The target was a pyridoxamine 5'-phosphate oxidase-related FMN-binding protein from Micrococcales, with this sequence: MTDQSTTTTLTEDECWELLAQQKVGRLATAVGGEPEIFPVNYAVADRLVYLRTSPGTKLAELAVNGRVALEADRLAVDVAESVVVKGTAEILETDADLSMAEATGLVTYAGGGKDVWVRITPAEVTGRRLEH

The starting design was a 94-residue minibinder: DDELFKYIYDYVNKKPKSDKELVDKLINDFGFELTGEVDDDDDDKFSFRKLKRKDYRILIFFFTLNGDISLIIKVYDDDNDESYTFYKRYDKNQ

A model of the two together, with the target as the first chain:
């Protein structure tokens, strides 16, 4: 009888620590029941998630329905960890919101004011760790 | 600004063919400055406009999705740290 692996639930603190260590995640959206997923660069501040993206129909749809999920993970030799943040995305344009977003230091593609800031306010954060 | 919001409300209710009239009006009569824009002339026509005035910022999305026209106008009130969204989808079978 052998027990070769252990699965544990991450604490909220561990979830945010993992998120802060990664720079790329997968953002999932659903409008009209149609799921979409794409990679994003993100930054974390004050348990909020910030990202920048170019305008497109997917971004426009977030202006109407901002329910999203963000996933990030870390794979090492003997441990795999993942975190999912479920929450609401908002496009930011007020001076107060933009100041907070810029303070994250997130670097993005520059293009004459084309990109917009998006903030995800978490409703649920869950994570798992698999160890060998 | 009741006059601005009334104009925007009236505009979204009259099934526009483009965002040009809206953008021109905001610049010429309401004092906004165009600070960014994107146009995509491919099959899924898409435009994005960013406008700024001392007290307000406006994002305008105008695009076609599955043949329907969508107009989204998001108004950000810097003085009160609030935002408002005007959204309408127009049936392609008008």
């Amino acid at each position: 009888m052998t027990d070769q692996s252990t699965t544990t639930t991450l604490t909220e603190d561990e979830c945010w620590e993992l998120l802060a260590q990664q720079k790329v995640g997968r953002l999932a959206t659903a409008v009209g029941g149609e799921p979409e997923i794409f990679p994003v660069n993100y930054a974390v501040a004050d348990r909020l998630v910030y990202l920048r993206t170019s305008p497109g129909t997917k971004l426009a749809e977030l202006a109407v329905n901002g329910r999203v999920a963000l996933e990030a993970d870390r794979l090492a030799v003997d441990v795999a960890e993942s975190v999912v943040v479920k929450g609401t995305a908002e496009i930011l344009e007020t001076d107060a919101d933009l100041s907070m977003a810029e303070a994250t230091g997130l670097v993005t593609y520059a293009g004459g004011g084309k990109d917009v800031w998006v903030r995800i306010t978490p409703a649920e954060v869950t994570g798992r760790r698999l160890e060998h | 600004d009741d006059e601005l919001f009334k104009y925007i409300y009236d505009y979204v209710n009259k099934k526009p063919k483009s965002d040009k009239e809206l953008v021109d009006k905001l610049i010429n009569d309401f004092g906004f400055e165009l600070t960014g824009e994107v146009d995509d002339d491919d099959d899924d026509k898409f435009s994005f406009r960013k406008l700024k005035r001392k007290d307000y910022r406006i994002l305008i999305f105008f695009f076609t999705l599955n043949g329907d026209i969508s107009l989204i106008i998001k108004v950000y009130d810097d003085d009160n740290d609030e935002s408002y969204t005007f959204y309408k989808r127009y049936d392609k079978n008008q």

The site on the target had a largely nonpolar side, formed by loop residues Pro55 and Gly56, a helix carrying Thr57, Leu59, Ala60, Ala63 and Val64, and strand residues Ile91 and Val116. It also took in the acidic stretch of Glu93, Thr94, Asp95 and Asp97, and a loop bearing Gly113 and Lys114. The binder met this surface with a β-sheet. Its Phe46, Phe48, Phe61, Phe63 and Ile72 covered the nonpolar side, while its Lys50, Arg57, Tyr76, Asp78 and Asp81 faced the acidic stretch.

All structures here were computed models, and the binding outcomes were predicted from them rather than measured.

## Step 1: position 46

Valine in place of the binder's Phe46 was predicted to be very harmful. From strand 2, the phenylalanine had lain across target Pro55, Gly56 and Thr57, and with valine the complex could no longer be modeled reliably. A flat ring suits the surface offered by proline and glycine, and valine, although hydrophobic, was probably too small to cover it. The starting design was kept.

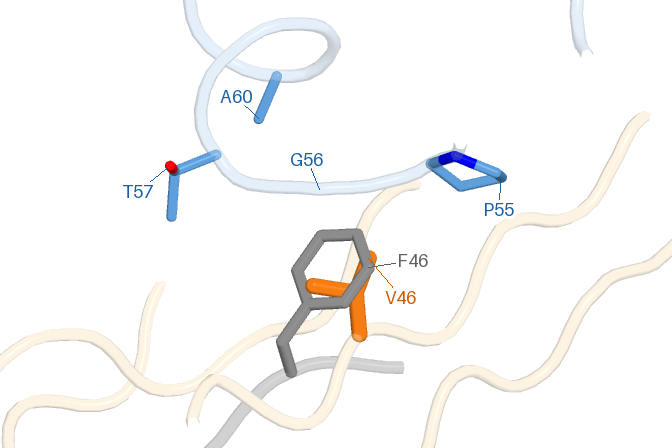
Valine in place of binder Phe46 near target Pro55, Gly56 and Thr57, with the old side chain gray, the new one orange and target residues blue. Only one of the repeated predictions is pictured each time, with dashes for its possible hydrogen bonds; a bond that most other predictions lack is treated as absent in the text.

## Step 2: positions 48 and 61

With asparagine in place of Phe48 and glutamine in place of Phe61, predicted binding was sharply reduced. Binder Phe48, on strand 2, had rested against target Pro55 and Val116, and Phe61, on strand 3, against target Leu59 and Ala60. The variant had no dependable placement on the target and was dropped. Polar amides are costly to bury without hydrogen-bond partners, which may explain the loss, though neither substitution was tested alone.

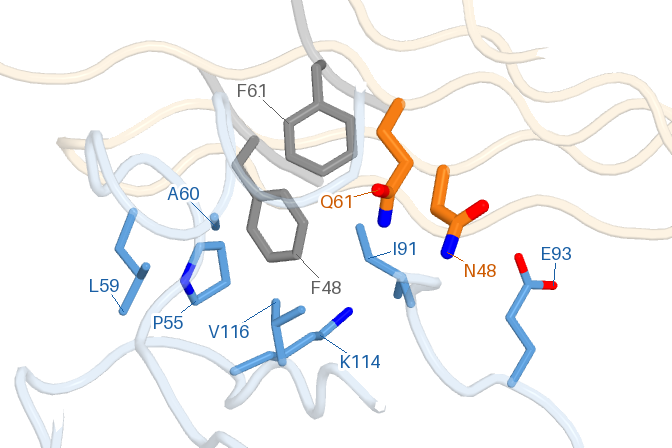
Asparagine in place of binder Phe48 and glutamine in place of Phe61, with target Pro55, Leu59, Ala60 and Val116.

## Step 3: position 57

Glutamine in place of Arg57, on binder strand 3, was predicted to be neutral. The arginine had leaned on target Glu93 and formed a salt bridge with Asp95. Glutamine gave up that bridge but stayed against Glu93 and hydrogen-bonded to its backbone. Elsewhere, binder Lys50 and Asp78 gained packing against target Glu93 and Thr94 respectively, while binder Val38 lost touch with target Lys114. The gains and losses apparently balanced, and arginine stayed.

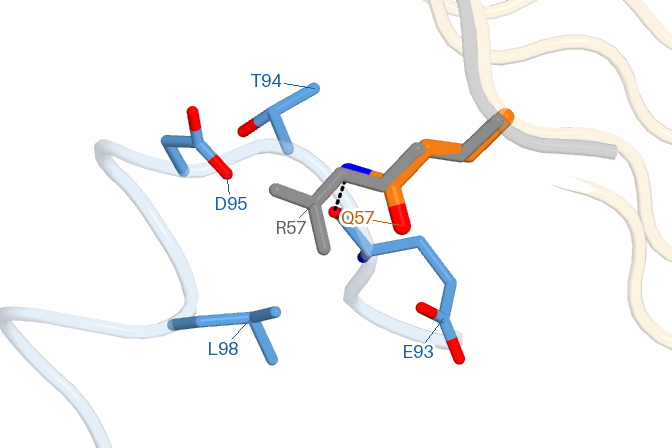
Glutamine in place of binder Arg57, beside target Glu93, Thr94 and Asp95.

## Step 4: position 81

Proline in place of Asp81, on binder strand 5, was predicted to be beneficial. The aspartate had hydrogen-bonded to target Thr94, but it also held a negative charge close to target Asp97. Proline made no lasting contact of its own, while binder Lys50 now packed against target Glu93, and binder Asp78 against target Thr94 and Asp95. Relief of charge repulsion plausibly outweighed the lost hydrogen bond. This became the best design so far.

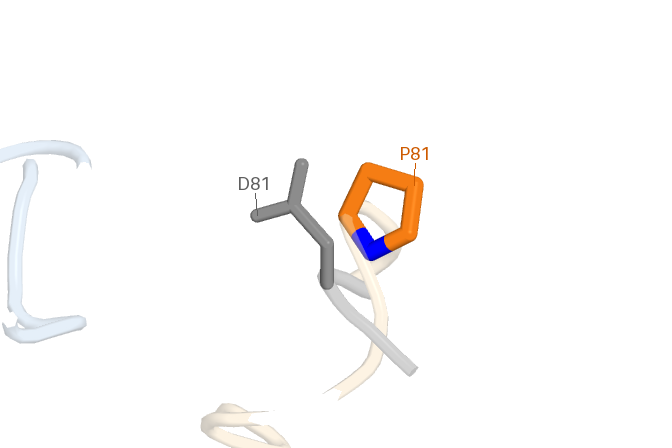
Proline in place of binder Asp81, with the old binder superimposed on the new pose.

## Step 5: positions 59 and 63

Arginine in place of Leu59, together with histidine in place of Phe63, was predicted to be strongly deleterious. Both positions lay on binder strand 3, where the leucine had contacted target Ile91 and Glu93, and the phenylalanine target Thr57 and Ala60. Arginine might look like a partner for Glu93, but no convincing complex emerged. Added bulk at 59, lost hydrophobicity at 63, or both could have been responsible. Neither substitution was kept.

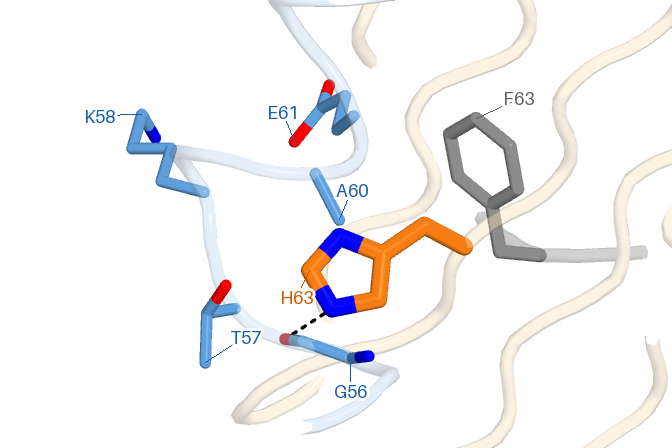
Histidine in place of binder Phe63, near target Gly56, Thr57 and Ala60.

## Step 6: position 74

Predicted binding was essentially unchanged by arginine in place of Lys74, on binder strand 4. The lysine had lain against target Ala63, and arginine preserved that contact while adding a hydrogen bond to the alanine's backbone. An extra hydrogen bond can be worth little when it merely replaces one to water, which may have been the case here. Lysine was retained.

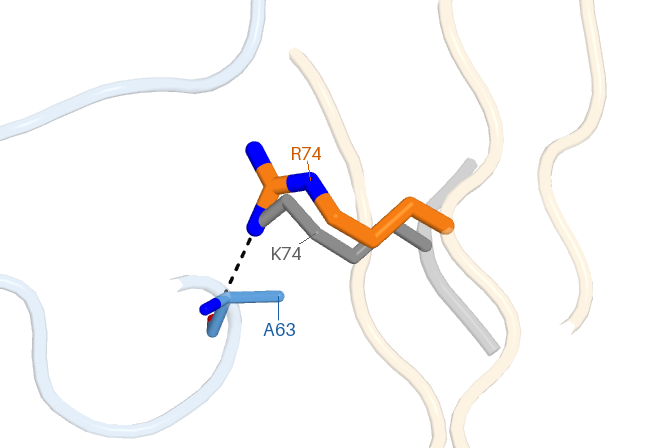
Arginine in place of binder Lys74, next to target Ala63.

## Step 7: positions 59 and 61

Isoleucine in place of both Leu59 and Phe61 was predicted to be harmful. Binder residue 59 still reached target Glu93 but lost Ile91, and residue 61 still reached target Ala60 but lost the target's Leu59. Binder Phe46 and Phe63 also came away from target Thr57, and binder Lys74 from target Ala63. New contacts, from binder Phe48 to target Leu59 and binder Ile72 to target Ala63, did not compensate. Since both positions stayed hydrophobic, shape and reach seemed to matter on this strand. The pair was discarded.

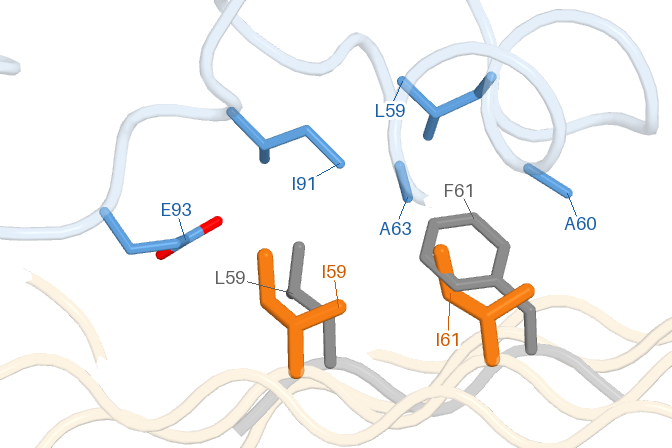
Isoleucine in place of binder Leu59 and Phe61, with target Leu59, Ala60, Ile91 and Glu93.

## Step 8: positions 48 and 57

Tyrosine in place of Phe48 and histidine in place of Arg57 reduced predicted binding. Tyrosine held the same contacts with target Pro55 and Val116, whereas histidine stayed on target Glu93 without the salt bridge to Asp95. Binder Asp78 lost its packing against target Thr94 and its hydrogen bond to the Asp95 backbone, and binder Phe61 shifted from target Leu59 to Ile91.

Losing the salt bridge had been tolerated in step 3, so that was unlikely to be the whole explanation. The wider loosening around target Asp95, or the new hydroxyl beside a nonpolar patch, may have contributed. Neither substitution went forward.

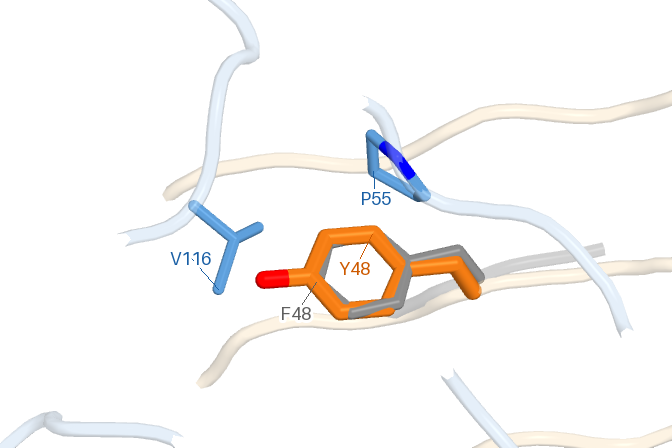
Tyrosine in place of binder Phe48, beside target Pro55 and Val116.

## Step 9: positions 59 and 65

The combination of phenylalanine in place of Leu59 and methionine in place of Leu65 was predicted to be very harmful. On binder strand 3, the new ring touched target Ile91 and Glu93 as leucine had, and residue 65 only grazed target Glu61 in either form. The losses were elsewhere: binder Lys50 no longer packed against target Glu93, nor binder Lys74 against target Ala63, and binder Asp78 lost its hydrogen bond to the backbone of target Asp95. The sheet may have seated differently, but this step could not say which substitution was responsible. Both were dropped.

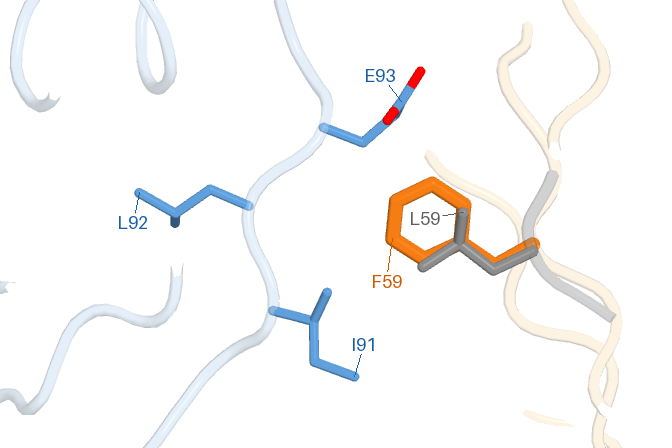
Phenylalanine in place of binder Leu59, with target Ile91, Leu92 and Glu93.

## Step 10: positions 10 and 81

With serine in place of Asp10 and asparagine in place of Pro81, predicted binding was improved. Position 10, in binder helix 1, had no persistent contact with the target before or after. At 81, where proline had made none either, asparagine packed against target Thr94 and hydrogen-bonded to it, recovering the original aspartate's bond without its charge. That offered a plausible explanation, although the serine also removed a negative charge and the effects were not separated. Both were carried into the new best design so far.

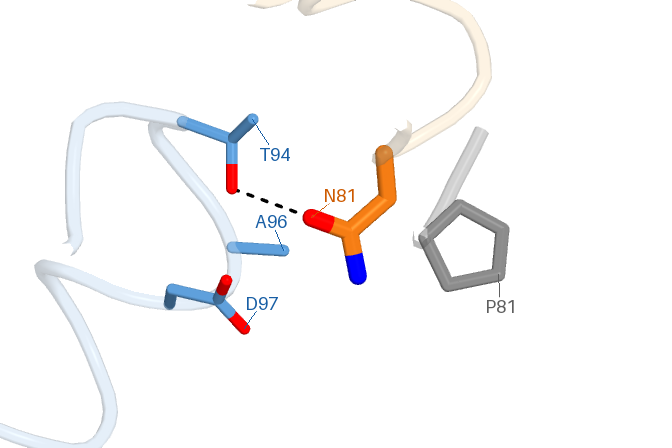
Asparagine in place of binder Pro81, near target Thr94, Ala96 and Asp97.

## Step 11: position 74

Glutamate in place of Lys74 was predicted to be severely deleterious. In the best design so far, this binder lysine only brushed target Ala63, yet the variant yielded no trustworthy model of the complex. So slight a contact did not explain the result. Because arginine had been tolerated here, charge was the likely cause, with a carboxylate poorly suited to nearby backbone carbonyls and an acidic target. Lysine stayed.

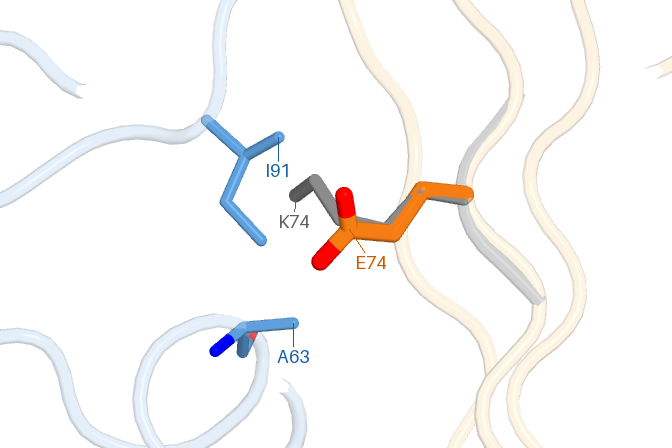
Glutamate in place of binder Lys74, with the variant superimposed on the earlier design's pose near target Ala63 and Ile91.

## Step 12: positions 46 and 61

Predicted binding was greatly reduced by leucine in place of Phe46 and tyrosine in place of Phe61. Binder Phe46 had covered target Pro55, Gly56 and Thr57, and binder Phe61 at this stage lay against target Ala60 and Ile91. Although both substitutions looked conservative, the binder's position became uncertain, and the pair was rejected. Leucine lacks a flat ring, and tyrosine brings a hydroxyl to a nonpolar surface, so either could have disturbed the fit.

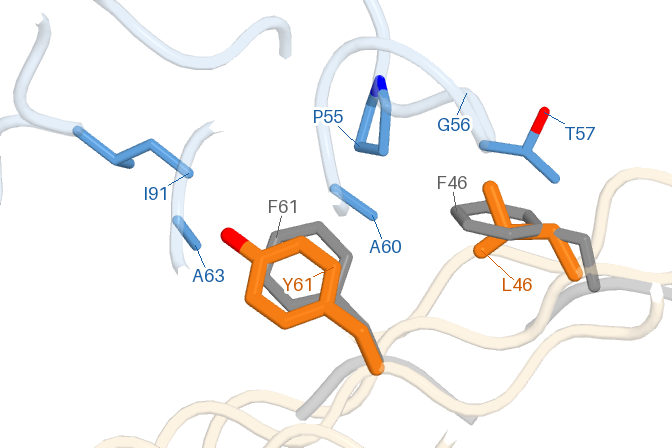
Leucine in place of binder Phe46 and tyrosine in place of Phe61, with target Pro55, Gly56, Thr57, Ala60 and Ile91.

## Step 13: positions 45 and 82

Arginine in place of Lys45 and aspartate in place of Glu82 were together predicted to be harmless. Neither side chain at 45, in a binder loop, engaged the target consistently, and residue 82 on strand 5 just skimmed target Thr94 before and after. With both charges preserved at peripheral positions, there was probably little for the interface to respond to. The pair was not adopted.

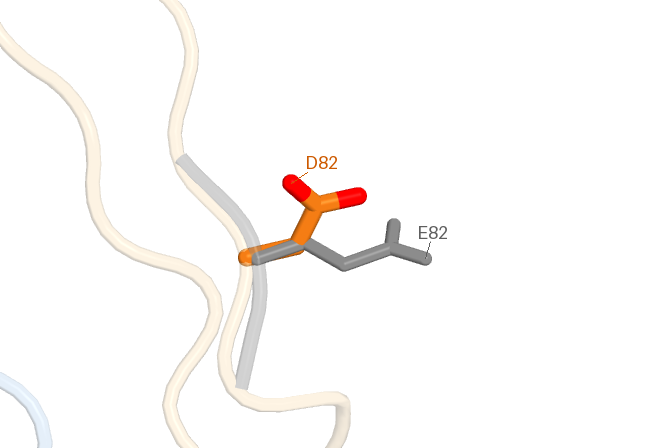
Aspartate in place of Glu82 on the binder.

## Step 14: position 82

Tyrosine in place of Glu82 was predicted to be neutral. The binder's glancing contact with target Thr94 disappeared, and the ring found no regular partner. Removing an acid here brought no predicted gain, unlike at neighboring position 81, perhaps because this one had not sat close to a target carboxylate. Glutamate was retained.

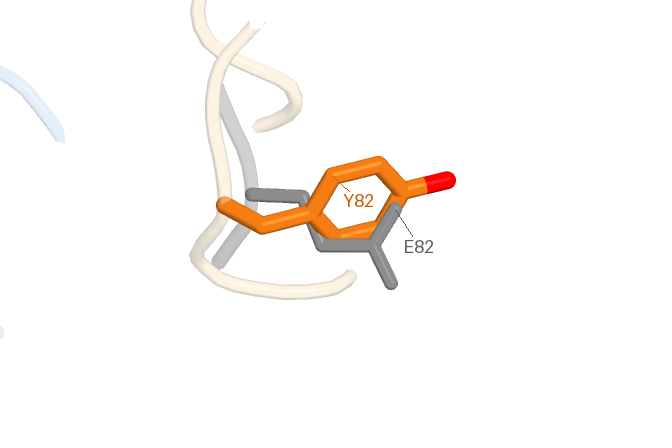
Tyrosine in place of Glu82 on the binder.

## Step 15: position 38

Glutamate in place of Val38, on binder strand 1, left predicted binding about the same. Valine had been resting against target Pro55, whereas glutamate formed a salt bridge with target Lys114. Exposed ion pairs compete with water, so this one may have been worth no more than the small nonpolar contact it replaced. Valine stayed.

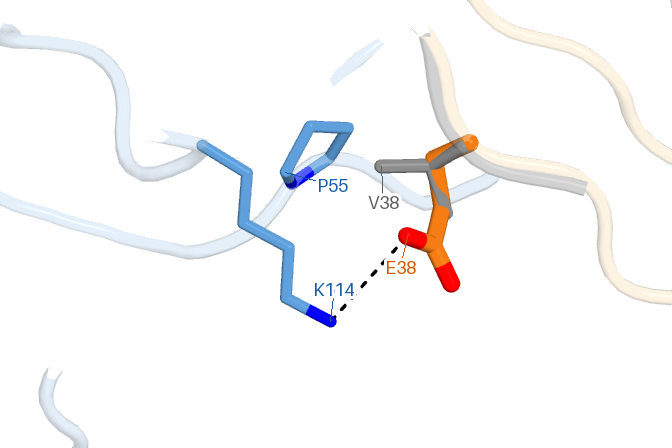
Glutamate in place of binder Val38, with target Pro55 and Lys114.

## Step 16: position 59

On its own, phenylalanine in place of the binder's Leu59 was predicted to be highly deleterious. Leucine had touched target Glu93, and the ring reached Ile91 as well, so the contacts did not account for the loss. The larger, more rigid side chain may have crowded its neighbors or held the sheet off the target. The result suggested that this substitution could have sufficed for the outcome of step 9, and leucine was kept.

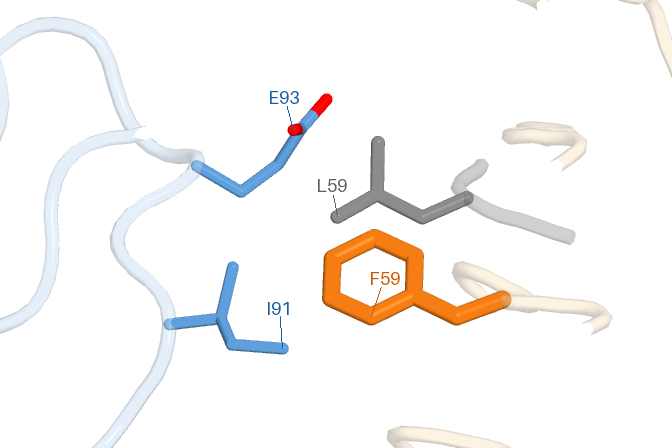
Phenylalanine in place of binder Leu59, beside target Ile91 and Glu93.

## Step 17: position 46

Threonine in place of Phe46 was predicted to be very harmful. Without the binder's ring over target Pro55, Gly56 and Thr57, no well-defined complex was obtained, and the substitution was discarded. Threonine is about the size of valine but more polar, so their similar outcomes pointed to the loss of the broad aromatic face as the shared problem.

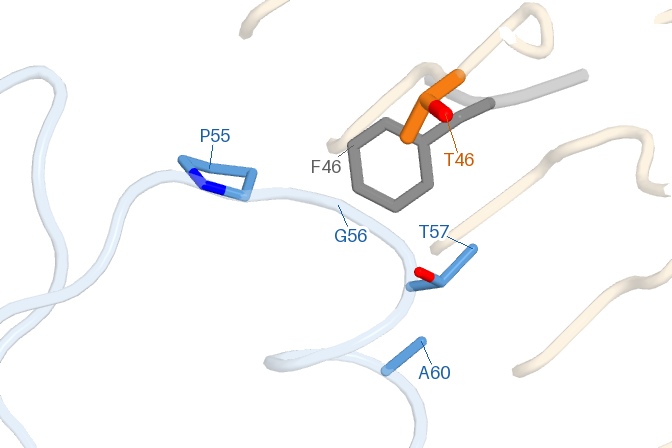
Threonine in place of binder Phe46, near target Pro55, Gly56, Thr57 and Ala60.

## Step 18: positions 36 and 78

Leucine in place of Gly36, with asparagine in place of Asp78, was predicted to be helpful. On binder strand 1, glycine had made no stable contact, and leucine now reached target Lys114, whose long aliphatic stem can support nonpolar packing. In a binder loop, Asp78 had packed against target Asp95 and hydrogen-bonded to its backbone, at the price of bringing like charges together. Asparagine kept both interactions, removed the repulsion and added a hydrogen bond to the Asp95 side chain. Either substitution could have supplied the gain, and both entered the best design so far.

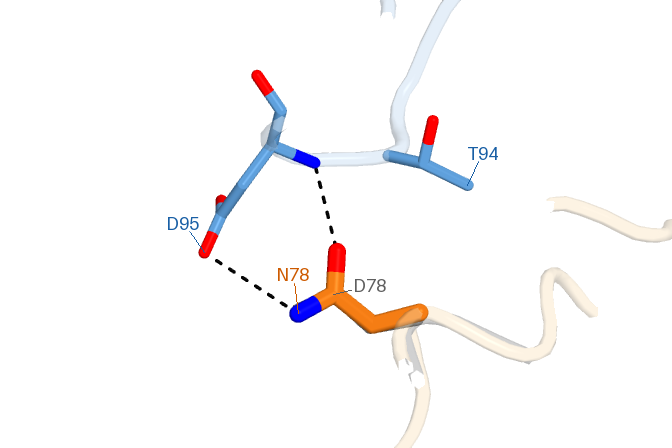
Asparagine in place of binder Asp78, next to target Thr94 and Asp95.

## Step 19: positions 41 and 44

Predicted binding was effectively unchanged with proline in place of Asp41 and tyrosine in place of Asp44. Both positions lay in a binder loop and made no sustained contact with the target in either version. Shedding negative charge therefore did not appear to help by itself when the acids had no close partner on the target. The pair was not carried forward.

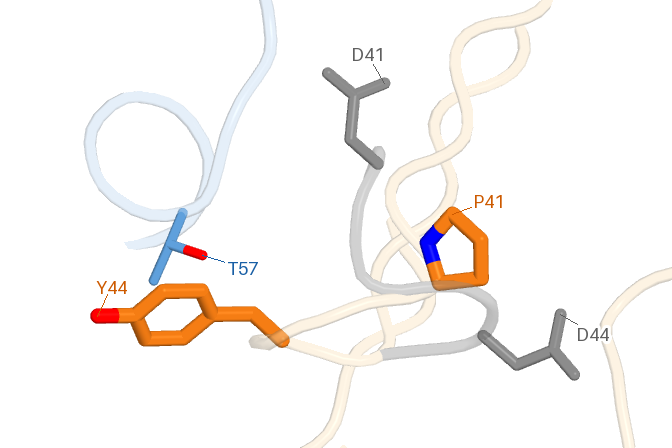
Proline in place of binder Asp41 and tyrosine in place of Asp44, with target Thr57 and the old binder superimposed on the new pose.

## The final design

The best design overall came from step 18: DDELFKYIYSYVNKKPKSDKELVDKLINDFGFELTLEVDDDDDDKFSFRKLKRKDYRILIFFFTLNGDISLIIKVYDNDNNESYTFYKRYDKNQ

It differed from the start by serine in place of Asp10, leucine in place of Gly36, and asparagine in place of both Asp78 and Asp81. Its predicted binding was greatly improved over the starting design, and its interface was modeled with confidence. In that model, binder Asn81 hydrogen-bonded to target Asp97 as well as Thr94, pairing with the carboxylate that the original aspartate had presumably repelled.

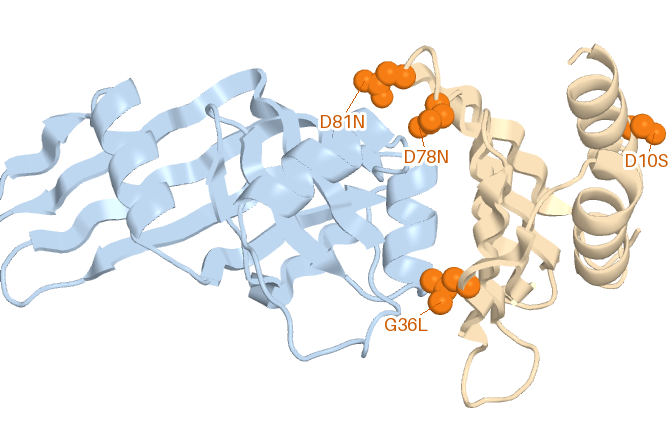
The whole final complex, with the target pale blue, the binder pale orange and the side chains that differ from the start as orange spheres.

## What this target wants from a binder

The predictions favored phenylalanines at binder positions 46, 48, 61 and 63, over the target's nonpolar surface around Pro55 and Ala60. The evidence was clearest at 46, where small side chains were very harmful on their own, while the other rings were only changed in paired substitutions. Binder position 59 did best with leucine. Binder Lys50, Ile72, Tyr76 and Tyr87 also contacted the target in both the starting and final models, but were never varied.

Facing target Thr94, Asp95 and Asp97, the predictions favored neutral hydrogen-bonding side chains, with asparagine at binder positions 78 and 81, though each arrived alongside another substitution. Leucine at 36, against target Lys114, shared that uncertainty. Binder position 74 accepted lysine or arginine, and 57 accepted arginine or glutamine, while the changes tried at 38, 41, 44, 45 and 82 made little difference.

The models argued against shrinking the central rings or making them polar, against phenylalanine at 59, and against acidic side chains at 74 or close to the target's aspartates.